Designing a nanobody against a Schumannella A/B barrel protein

The target is a stress-response A/B barrel domain-containing protein from Schumannella: MLRHVLIFTLKSDDPTEKAHQVAEIRAKLVGLMDVIPEIKRMDVPADSTGIPRNGDFAIDSDFDDAAGLQAYIDHPAHVEVAKFIGTLVASRAAIDFTL

The starting nanobody, numbered sequentially rather than by an antibody scheme: QVQLQESGGGLVQAGGSLRLSCAASERTSYFPSMGWFRQGPGKEREFAAAIIFVGDITYYADSVKGRFTISRDNDKNTVYLQMNSLKPDDTAVYYCAARTQSYRGVPGSPSQYDYWGQGTQVTVSS

Predicted starting complex, target first:
């Protein structure tokens, strides 16, 4: 099992706009599980505290192995969702680790 | 917390058309998927149509393929079911449903859906 974790910061400074954007991002990412069988788990939590140095939301996901992760990354549906996310985010960081 | 309200049901002659609407109290873009189910007299609730919003992937029961079309309008927070070439066997209460999770396979099981409308009656006369 390979865990794929990202933390994102949104460009927007408006809390109401950020909540809307995270809700839409979550729906799109969770929806990928219906079209990309390699995704074994997809969670998209929002930051609950508002601490200024924290990111705004995360991707917390599982794949069987590196090949499964690569298939997800290259999948056309993921590419489109990643483009959408990219229009909204200022930064991202990622870590992948085995369980 | 999420409210779904169907409208557009009624009485129609066989061969006619009807468009059902489902208004959501939240933005429809907050759900991975929404769908329509129906329950005829003395029958169990059965799948009619669903849409997976990422990729706009649509699913239909065999009994409605080519006659029914599911679509959405994000600006109005509404999902539609366009029903053409209606038959008496299409007589049922039609339910809109939304799900917050993803399940593998066809999104046709009622247990996959977290929110349901109260239903709208469609009656097709011969």
């Amino acid at each position: 099992m390979l865990r794929h974790v990202l933390i994102f910061t949104l460009k927007s400074d408006d809390p109401t706009e950020k909540a809307h954007q995270v809700a839409e991002i979550r729906a799109k990412l969770v929806g990928l599980m219906d079209v990309i069988p390699e995704i074994k788990r997809m969670d998209v939590p929002a930051d609950s505290t508002g601490i200024p140095r924290n990111g705004d939301f995360a991707i917390d996901s599982d794949f069987d192995d590196a090949a499964g992760l690569q298939a997800y990354i290259d999948h056309p549906a993921h590419v489109e969702v990643a483009k959408f996310i990219g229009t909204l985010v200022a930064s991202r960081a990622a870590i992948d680790f085995t369980l | 917390q999420v409210q779904l309200q169907e409208s557009g049901g009624g009485l129609v002659q066989a061969g006619g058309s009807l468009r059902l609407s489902c208004a959501a109290s939240e933005r429809t873009s907050y759900f991975p998927s929404m769908g329509w189910f129906r329950q005829g007299p003395g029958k169990e609730r059965e799948f009619a149509a669903a849409i997976i919003f990422v990729g706009d992937i649509t699913y239909y029961a065999d009994s409605v393929k080519g006659r029914f079309t599911i679509s959405r309008d994000n600006d109005k927070n509404t999902v539609y079911l366009q029903m053409n070439s209606l038959k008496p066997d299409d007589t049922a209460v039609y339910y809109c449903a939304a799900r917050t999770q993803s399940y593998r396979g066809v999104p046709g099981s009622p247990s996959q859906y977290d929110y349901w409308g109260q239903g709208t009656q469609v009656t097709v006369s011969s």

Every structure and binding effect here is computed, not measured.

The first candidate puts histidine in place of Arg99 and arginine in place of Gln112 on the binder, and predicted binding is up on the start. Both sit in the third binding loop, CDR3. The salt bridge to target Asp34 passes from position 99 to 112, while binder Ser102 trades its hydrogen bond to Asp34 for one to the target's Met42 backbone. This becomes the parent sequence, on which further substitutions are made.

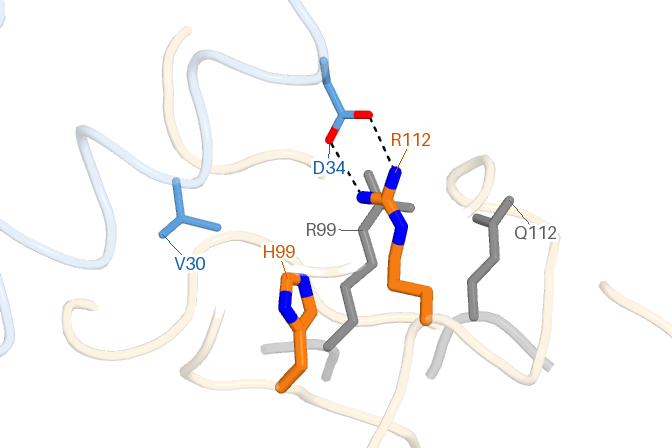
Histidine in place of Arg99 and arginine in place of Gln112, with old side chains gray, new ones orange, and target Val30 and Asp34 blue. In every panel, a dashed line is a polar contact in that particular model; some don't hold up in repeat predictions, and the text doesn't count them.

The variant with aspartate in place of Ser29, leucine in place of Thr100 and arginine in place of Pro107 is modelled as a much weaker binder. In the CDR1 loop, Ser29 hydrogen-bonds to target Glu24, whereas aspartate brings a negative charge that probably repels it. Binder Arg27 also lets go of target His20. A new salt bridge from Arg107 to target Asp34 evidently cannot compensate.

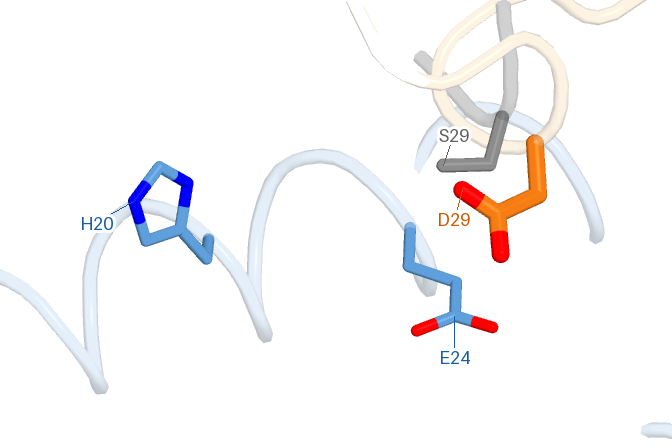
Aspartate in place of Ser29, with target His20 and Glu24.

With aspartate in place of Ser29, valine in place of Ile52, serine in place of Thr100 and leucine in place of Tyr103, the predicted effect on binding is unfavorable. Val52 preserves the packing against target Asp34, and Ser100 and Leu103 add backbone hydrogen bonds. But Asp29 again faces target Glu24, strengthening the case for charge repulsion.

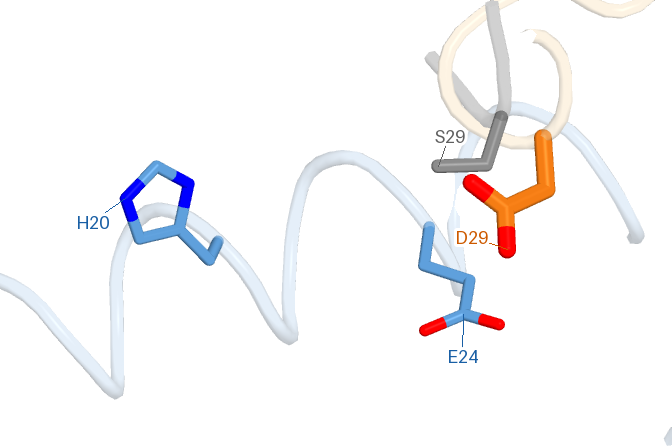
Aspartate in place of Ser29, beside target His20 and Glu24.

With isoleucine in place of Phe31, alanine in place of Gly55 and valine in place of Thr100, computed affinity goes up. Where Thr100 only grazes target Arg26, Val100 bonds to it through the backbone. Ile31 and Ala55 make little contact themselves, but the CDR2 loop engages more fully: Ile52 and Val54 meet target Gly31 and Leu32, and binder Tyr59 bonds to the target's Asp34 backbone. These gains seem to outweigh the hydrogen bonds lost in CDR1, and all three substitutions carry forward.

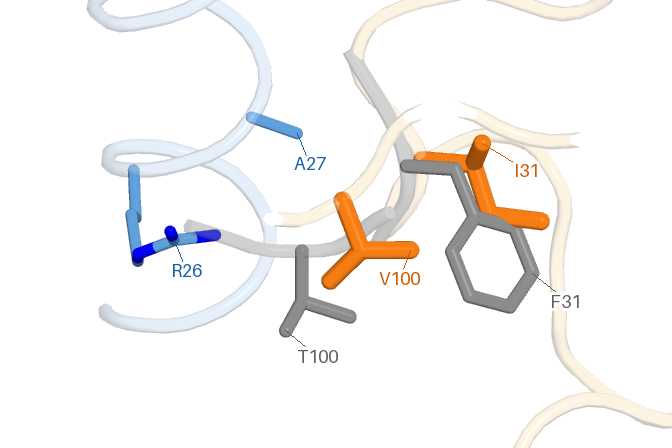
Valine in place of Thr100 and isoleucine in place of Phe31, with target Arg26 and Ala27.

Here is the prediction for leucine in place of Phe53, arginine in place of His99 and glycine in place of Gln101: binding is down. Arg99 recovers its salt bridge to target Asp34, position 101 remains marginal, and neither residue at 53 holds a lasting contact. The contacts do not explain the drop.

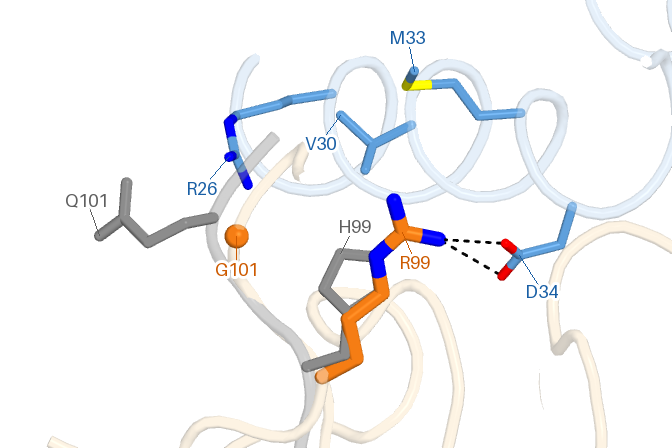
Arginine in place of His99 and glycine in place of Gln101, with target Arg26, Val30, Met33 and Asp34.

For aspartate in place of Tyr59, glycine in place of Ser102 and serine in place of Tyr103, modelled binding goes down. Position 59 loses its hydrogen bond to the target's Asp34 backbone. Glycine, lacking serine's hydroxyl, gives up the bonds to target Arg26 and Met42. Either loss could contribute.

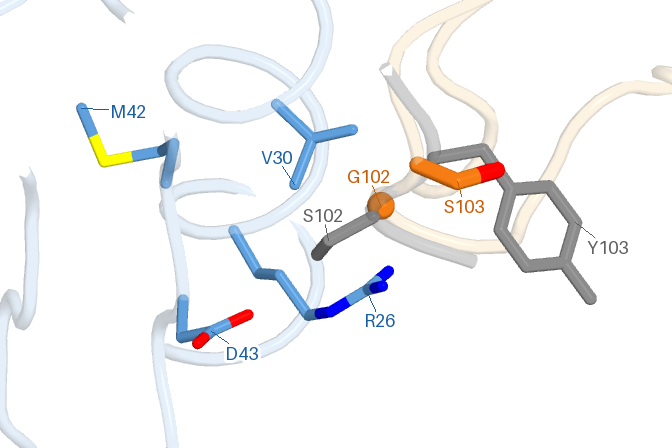
Glycine in place of Ser102 and serine in place of Tyr103, with target Arg26, Val30, Met42 and Asp43.

Histidine in place of Ser29, tyrosine in place of Ile52 and tryptophan in place of Gln101 leave predicted binding far below that of the parent sequence. No reliable complex emerges, so the new contacts are unknown. Ile52 lies against target Gly31 and Asp34, where a tyrosine ring may fit poorly.

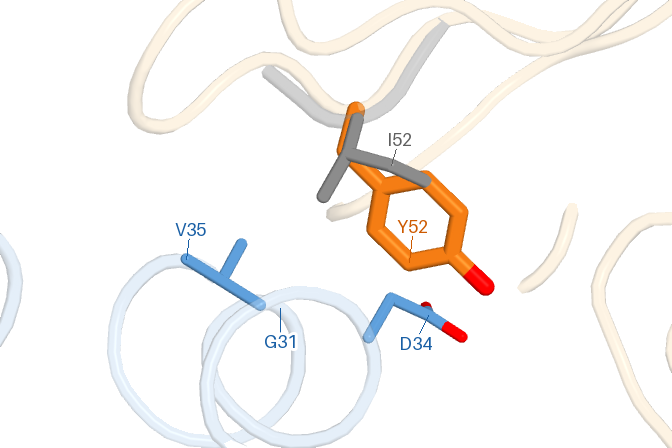
Tyrosine in place of Ile52, laid onto the parent's pose, with target Gly31, Asp34 and Val35.

Modelled with the target, the candidate with tryptophan in place of Tyr30, valine in place of Gly105 and lysine in place of Arg112 seems no different as a binder. Tryptophan covers target His20, Ala23 and Glu24 as tyrosine does, but without the hydrogen bond to His20. Position 105 still just brushes target Asp34, and Lys112 drops the salt bridge to it. Neither lost interaction looks essential, and the parent sequence stays.

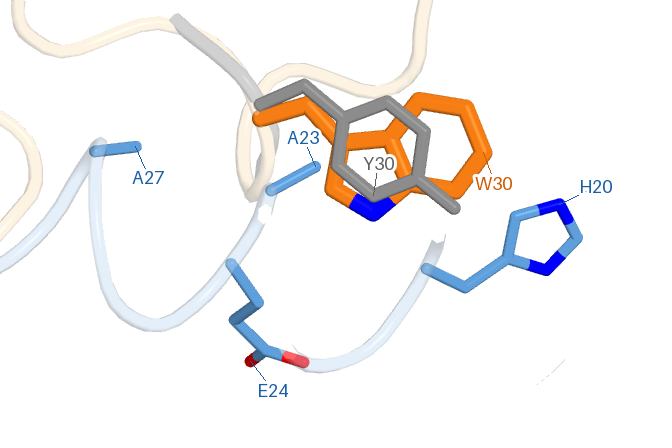
Tryptophan in place of Tyr30, with target His20, Ala23, Glu24 and Ala27.

The computed effect of arginine in place of Tyr30, tyrosine in place of Val100, threonine in place of Ser102 and tyrosine in place of Arg112 is strongly unfavorable for binding. Arg30 keeps the hydrogen bond to target His20 but no longer rests on Glu24. Thr102 loses the bond to target Arg26, and Tyr112 offers target Asp34 a hydrogen bond instead of a salt bridge. The cost may be shared.

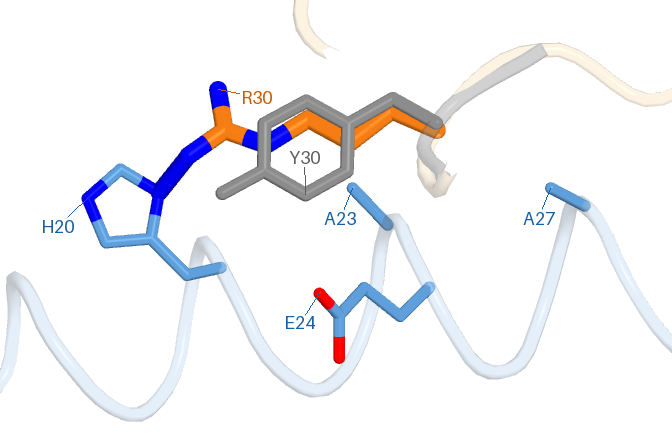
Arginine in place of Tyr30, with target His20, Ala23, Glu24 and Ala27.

With arginine in place of Ile52 and leucine in place of Tyr103, expected affinity falls sharply, and the binder cannot be placed with confidence. Tyr103 only skims target Met33, so suspicion falls on position 52, where a long, charged side chain replaces a compact hydrophobic one against the target helix.

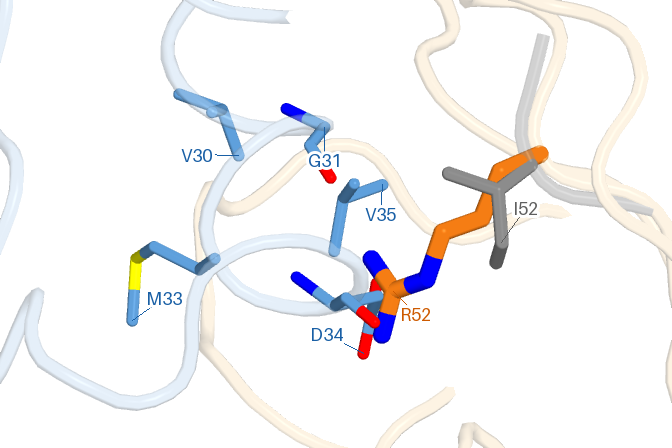
Arginine in place of Ile52, laid onto the parent's pose, with target Gly31, Asp34 and their neighbors.

The prediction for threonine in place of Tyr30, serine in place of Gln101 and tyrosine in place of Arg104 is that binding is down. Threonine reaches only target Ala23, leaving His20 and Glu24 without the ring's cover. That is a plausible cause, although Tyr104 also loses arginine's light contacts around target Met33.

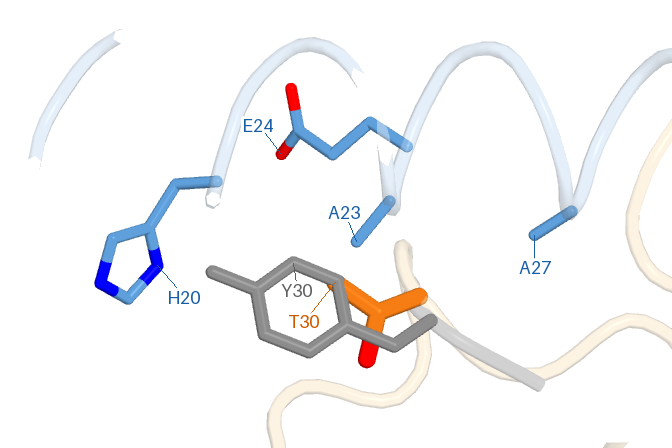
Threonine in place of Tyr30, with target His20, Ala23, Glu24 and Ala27.

For proline in place of Ser29, tyrosine in place of Arg104 and valine in place of Pro107, predicted binding drops steeply. There is no trustworthy structure to explain why. Adding a proline to CDR1 and removing one from CDR3 could reshape both loops.

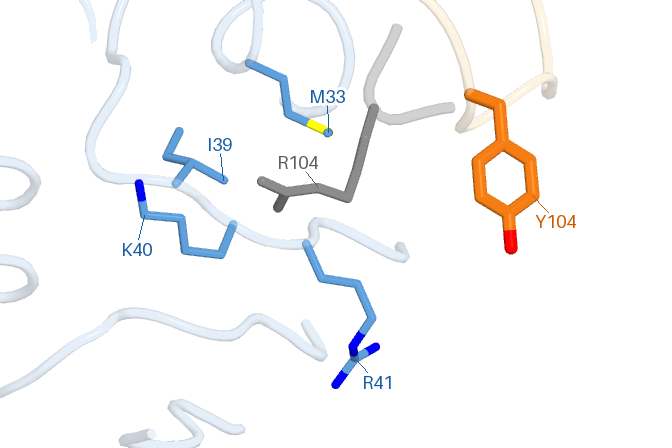
Tyrosine in place of Arg104, laid onto the parent's pose, with target Met33, Ile39, Lys40 and Arg41.

Isoleucine in place of Thr28, lysine in place of Ile57, phenylalanine in place of Tyr59 and leucine in place of Gly105 lift modelled binding above that of the parent sequence. Position 57 swaps packing on target Val35 for a hydrogen bond to the Asp34 backbone, replacing the one lost with binder Tyr59's hydroxyl. Leu105 bonds to target Asp34 through its own backbone, and binder Ala55 settles against Val35. Ile28 stays clear of the target, and Arg112 loses its salt bridge. No substitution can be credited alone, and all four join the parent sequence.

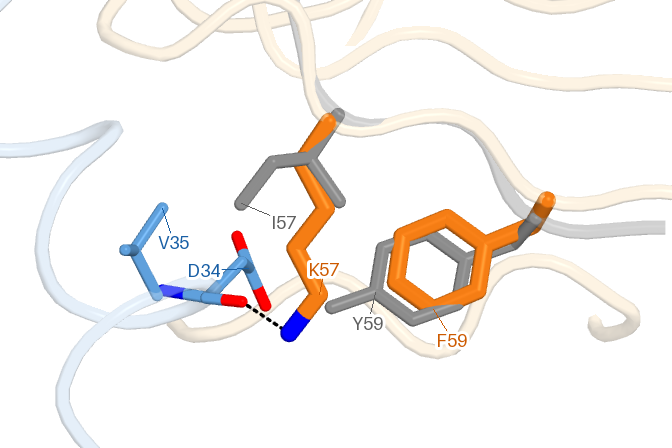
Lysine in place of Ile57 and phenylalanine in place of Tyr59, with target Asp34 and Val35.

The candidate with phenylalanine in place of Tyr30, glutamate in place of Gln101, leucine in place of Ser102 and lysine in place of Arg104 is modelled as a far weaker binder. Lost hydrogen bonds are the likely reason. Phe30 cannot bond to target His20, Leu102 gives up target Arg26, and Lys104 fails to reproduce arginine's bonds to the target backbone at Met33 and Ile39, despite having the same charge.

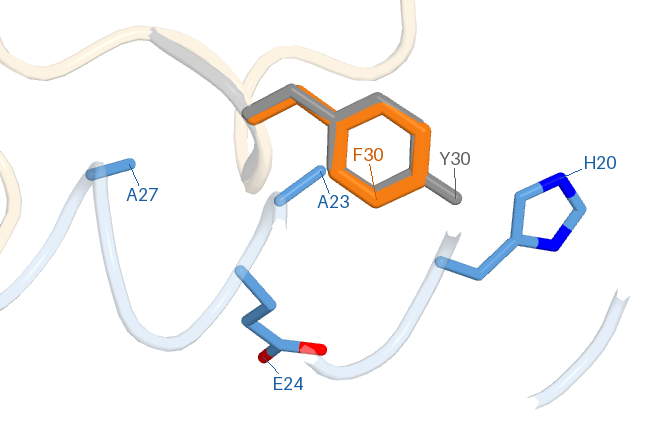
Phenylalanine in place of Tyr30, with target His20, Ala23, Glu24 and Ala27.

Isoleucine in place of Tyr30, alanine in place of Pro32 and arginine in place of Ser102 have a very unfavorable predicted effect on binding. Ala32 retains proline's contacts with target Ala27 and Val30, but Ile30 no longer reaches target His20. Arg102 gains a salt bridge to target Asp43, while both it and Val100 lack the parent's bonds to target Arg26, apparently a poor trade.

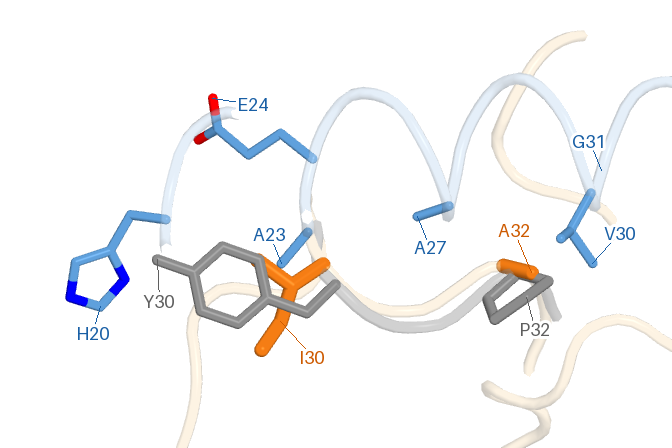
Isoleucine in place of Tyr30 and alanine in place of Pro32, with target residues including His20, Ala27 and Val30.

With valine in place of Pro32, histidine in place of Val100 and aspartate in place of Arg104, computed affinity plunges. No dependable complex forms, so any reason is tentative. Aspartate's side chain, however, cannot donate the hydrogen bonds that Arg104 gives to the target backbone.

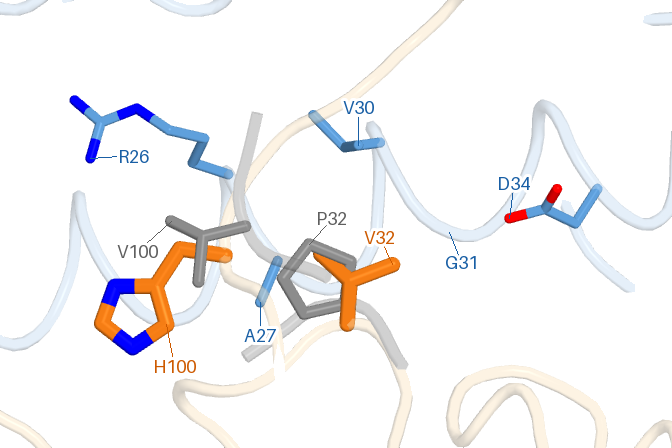
Valine in place of Pro32 and histidine in place of Val100, with target Arg26, Ala27, Val30, Gly31 and Asp34.

Here is the prediction for leucine in place of Ile52, isoleucine in place of Val54 and asparagine in place of Arg104: binding is far down. The binder's position is again uncertain. Even conservative changes might upset CDR2's fit around target Gly31, and asparagine may be too short to stand in for arginine.

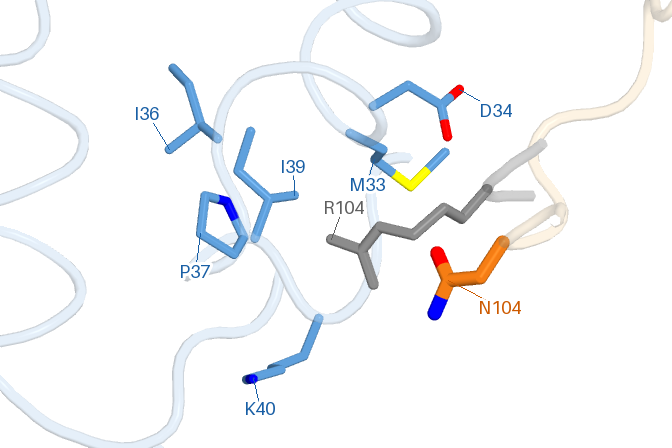
Asparagine in place of Arg104, laid onto the parent's pose, with target residues including Met33, Pro37 and Ile39.

For arginine in place of His99 and glycine in place of Gln101, expected binding stays put, and the parent sequence is kept. Arg99 regains its salt bridge to target Asp34 as binder Lys57 loses its bond there, perhaps cancelling out. This hints that leucine in place of Phe53 is behind the earlier drop with this pair, though the parent has since changed.

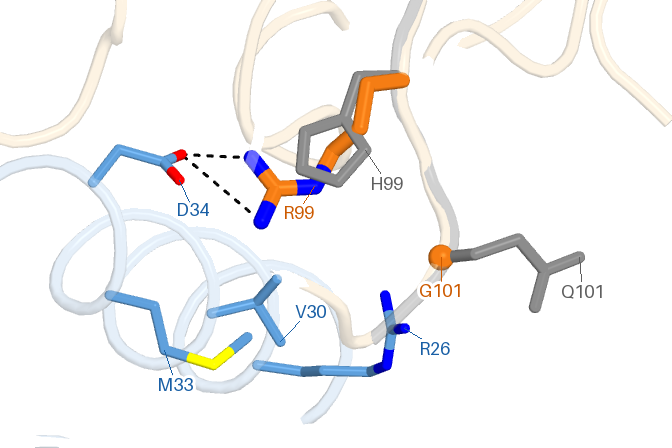
Arginine in place of His99 and glycine in place of Gln101, beside target Arg26, Val30, Met33 and Asp34.

Threonine in place of Ser29, phenylalanine in place of Tyr30, proline in place of Ile52 and phenylalanine in place of Tyr103 put predicted binding far below that of the parent sequence. Thr29 still rests on target Glu24, but Phe30 lacks the bond to target His20. Pro52 hardly reaches the target, and binder Ala55 and Lys57 lose their contacts, suggesting that CDR2 has shifted.

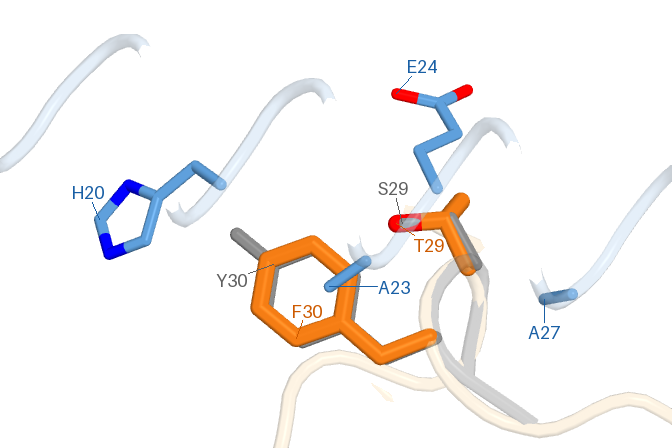
Phenylalanine in place of Tyr30 and threonine in place of Ser29, with target His20, Ala23, Glu24 and Ala27.

The best design is the thirteenth candidate, which has a confidently modelled interface and is predicted to bind far better than the start. Its accumulated substitutions give it Ile28, Ile31, Ala55, Lys57, Phe59, His99, Val100, Leu105 and Arg112.

Its sequence: QVQLQESGGGLVQAGGSLRLSCAASERISYIPSMGWFRQGPGKEREFAAAIIFVADKTFYADSVKGRFTISRDNDKNTVYLQMNSLKPDDTAVYYCAAHVQSYRLVPGSPSRYDYWGQGTQVTVSS

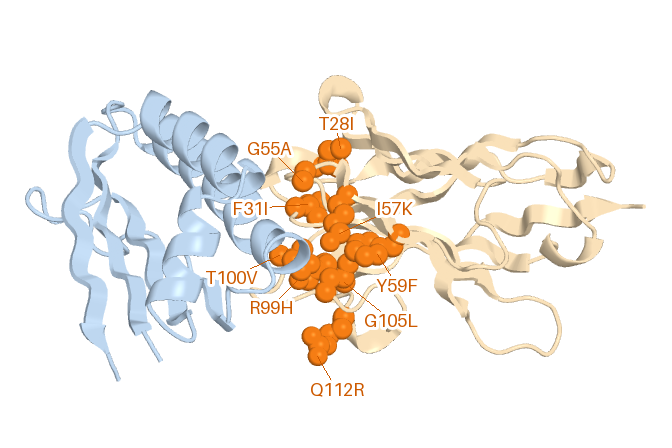
The final complex, with the target pale blue, the binder pale orange and side chains that differ from the start as orange spheres.

The predictions favor a binder that packs along the target's helical surface from His20 to Val35. At binder position 30, that means a large aromatic side chain, tyrosine or apparently tryptophan, over target His20, Ala23 and Glu24. Compact hydrophobic residues at binder Pro32, Ile52, Val54 and Ala55 cover the target from Ala27 to Val35.

They also favor well-placed hydrogen bonds over added salt bridges. The small, polar Ser102 and the backbone of Val100 hold target Arg26. The long Arg104 reaches the target backbone at Met33 and Ile39, while Lys57 and the backbone of Leu105 engage target Asp34.

They disfavor a negative charge at binder position 29, next to target Glu24, a nonaromatic residue at binder position 30, and every tested replacement of Ile52, Ser102 or Arg104. Because the substitutions come in groups, these are recurring patterns rather than isolated effects.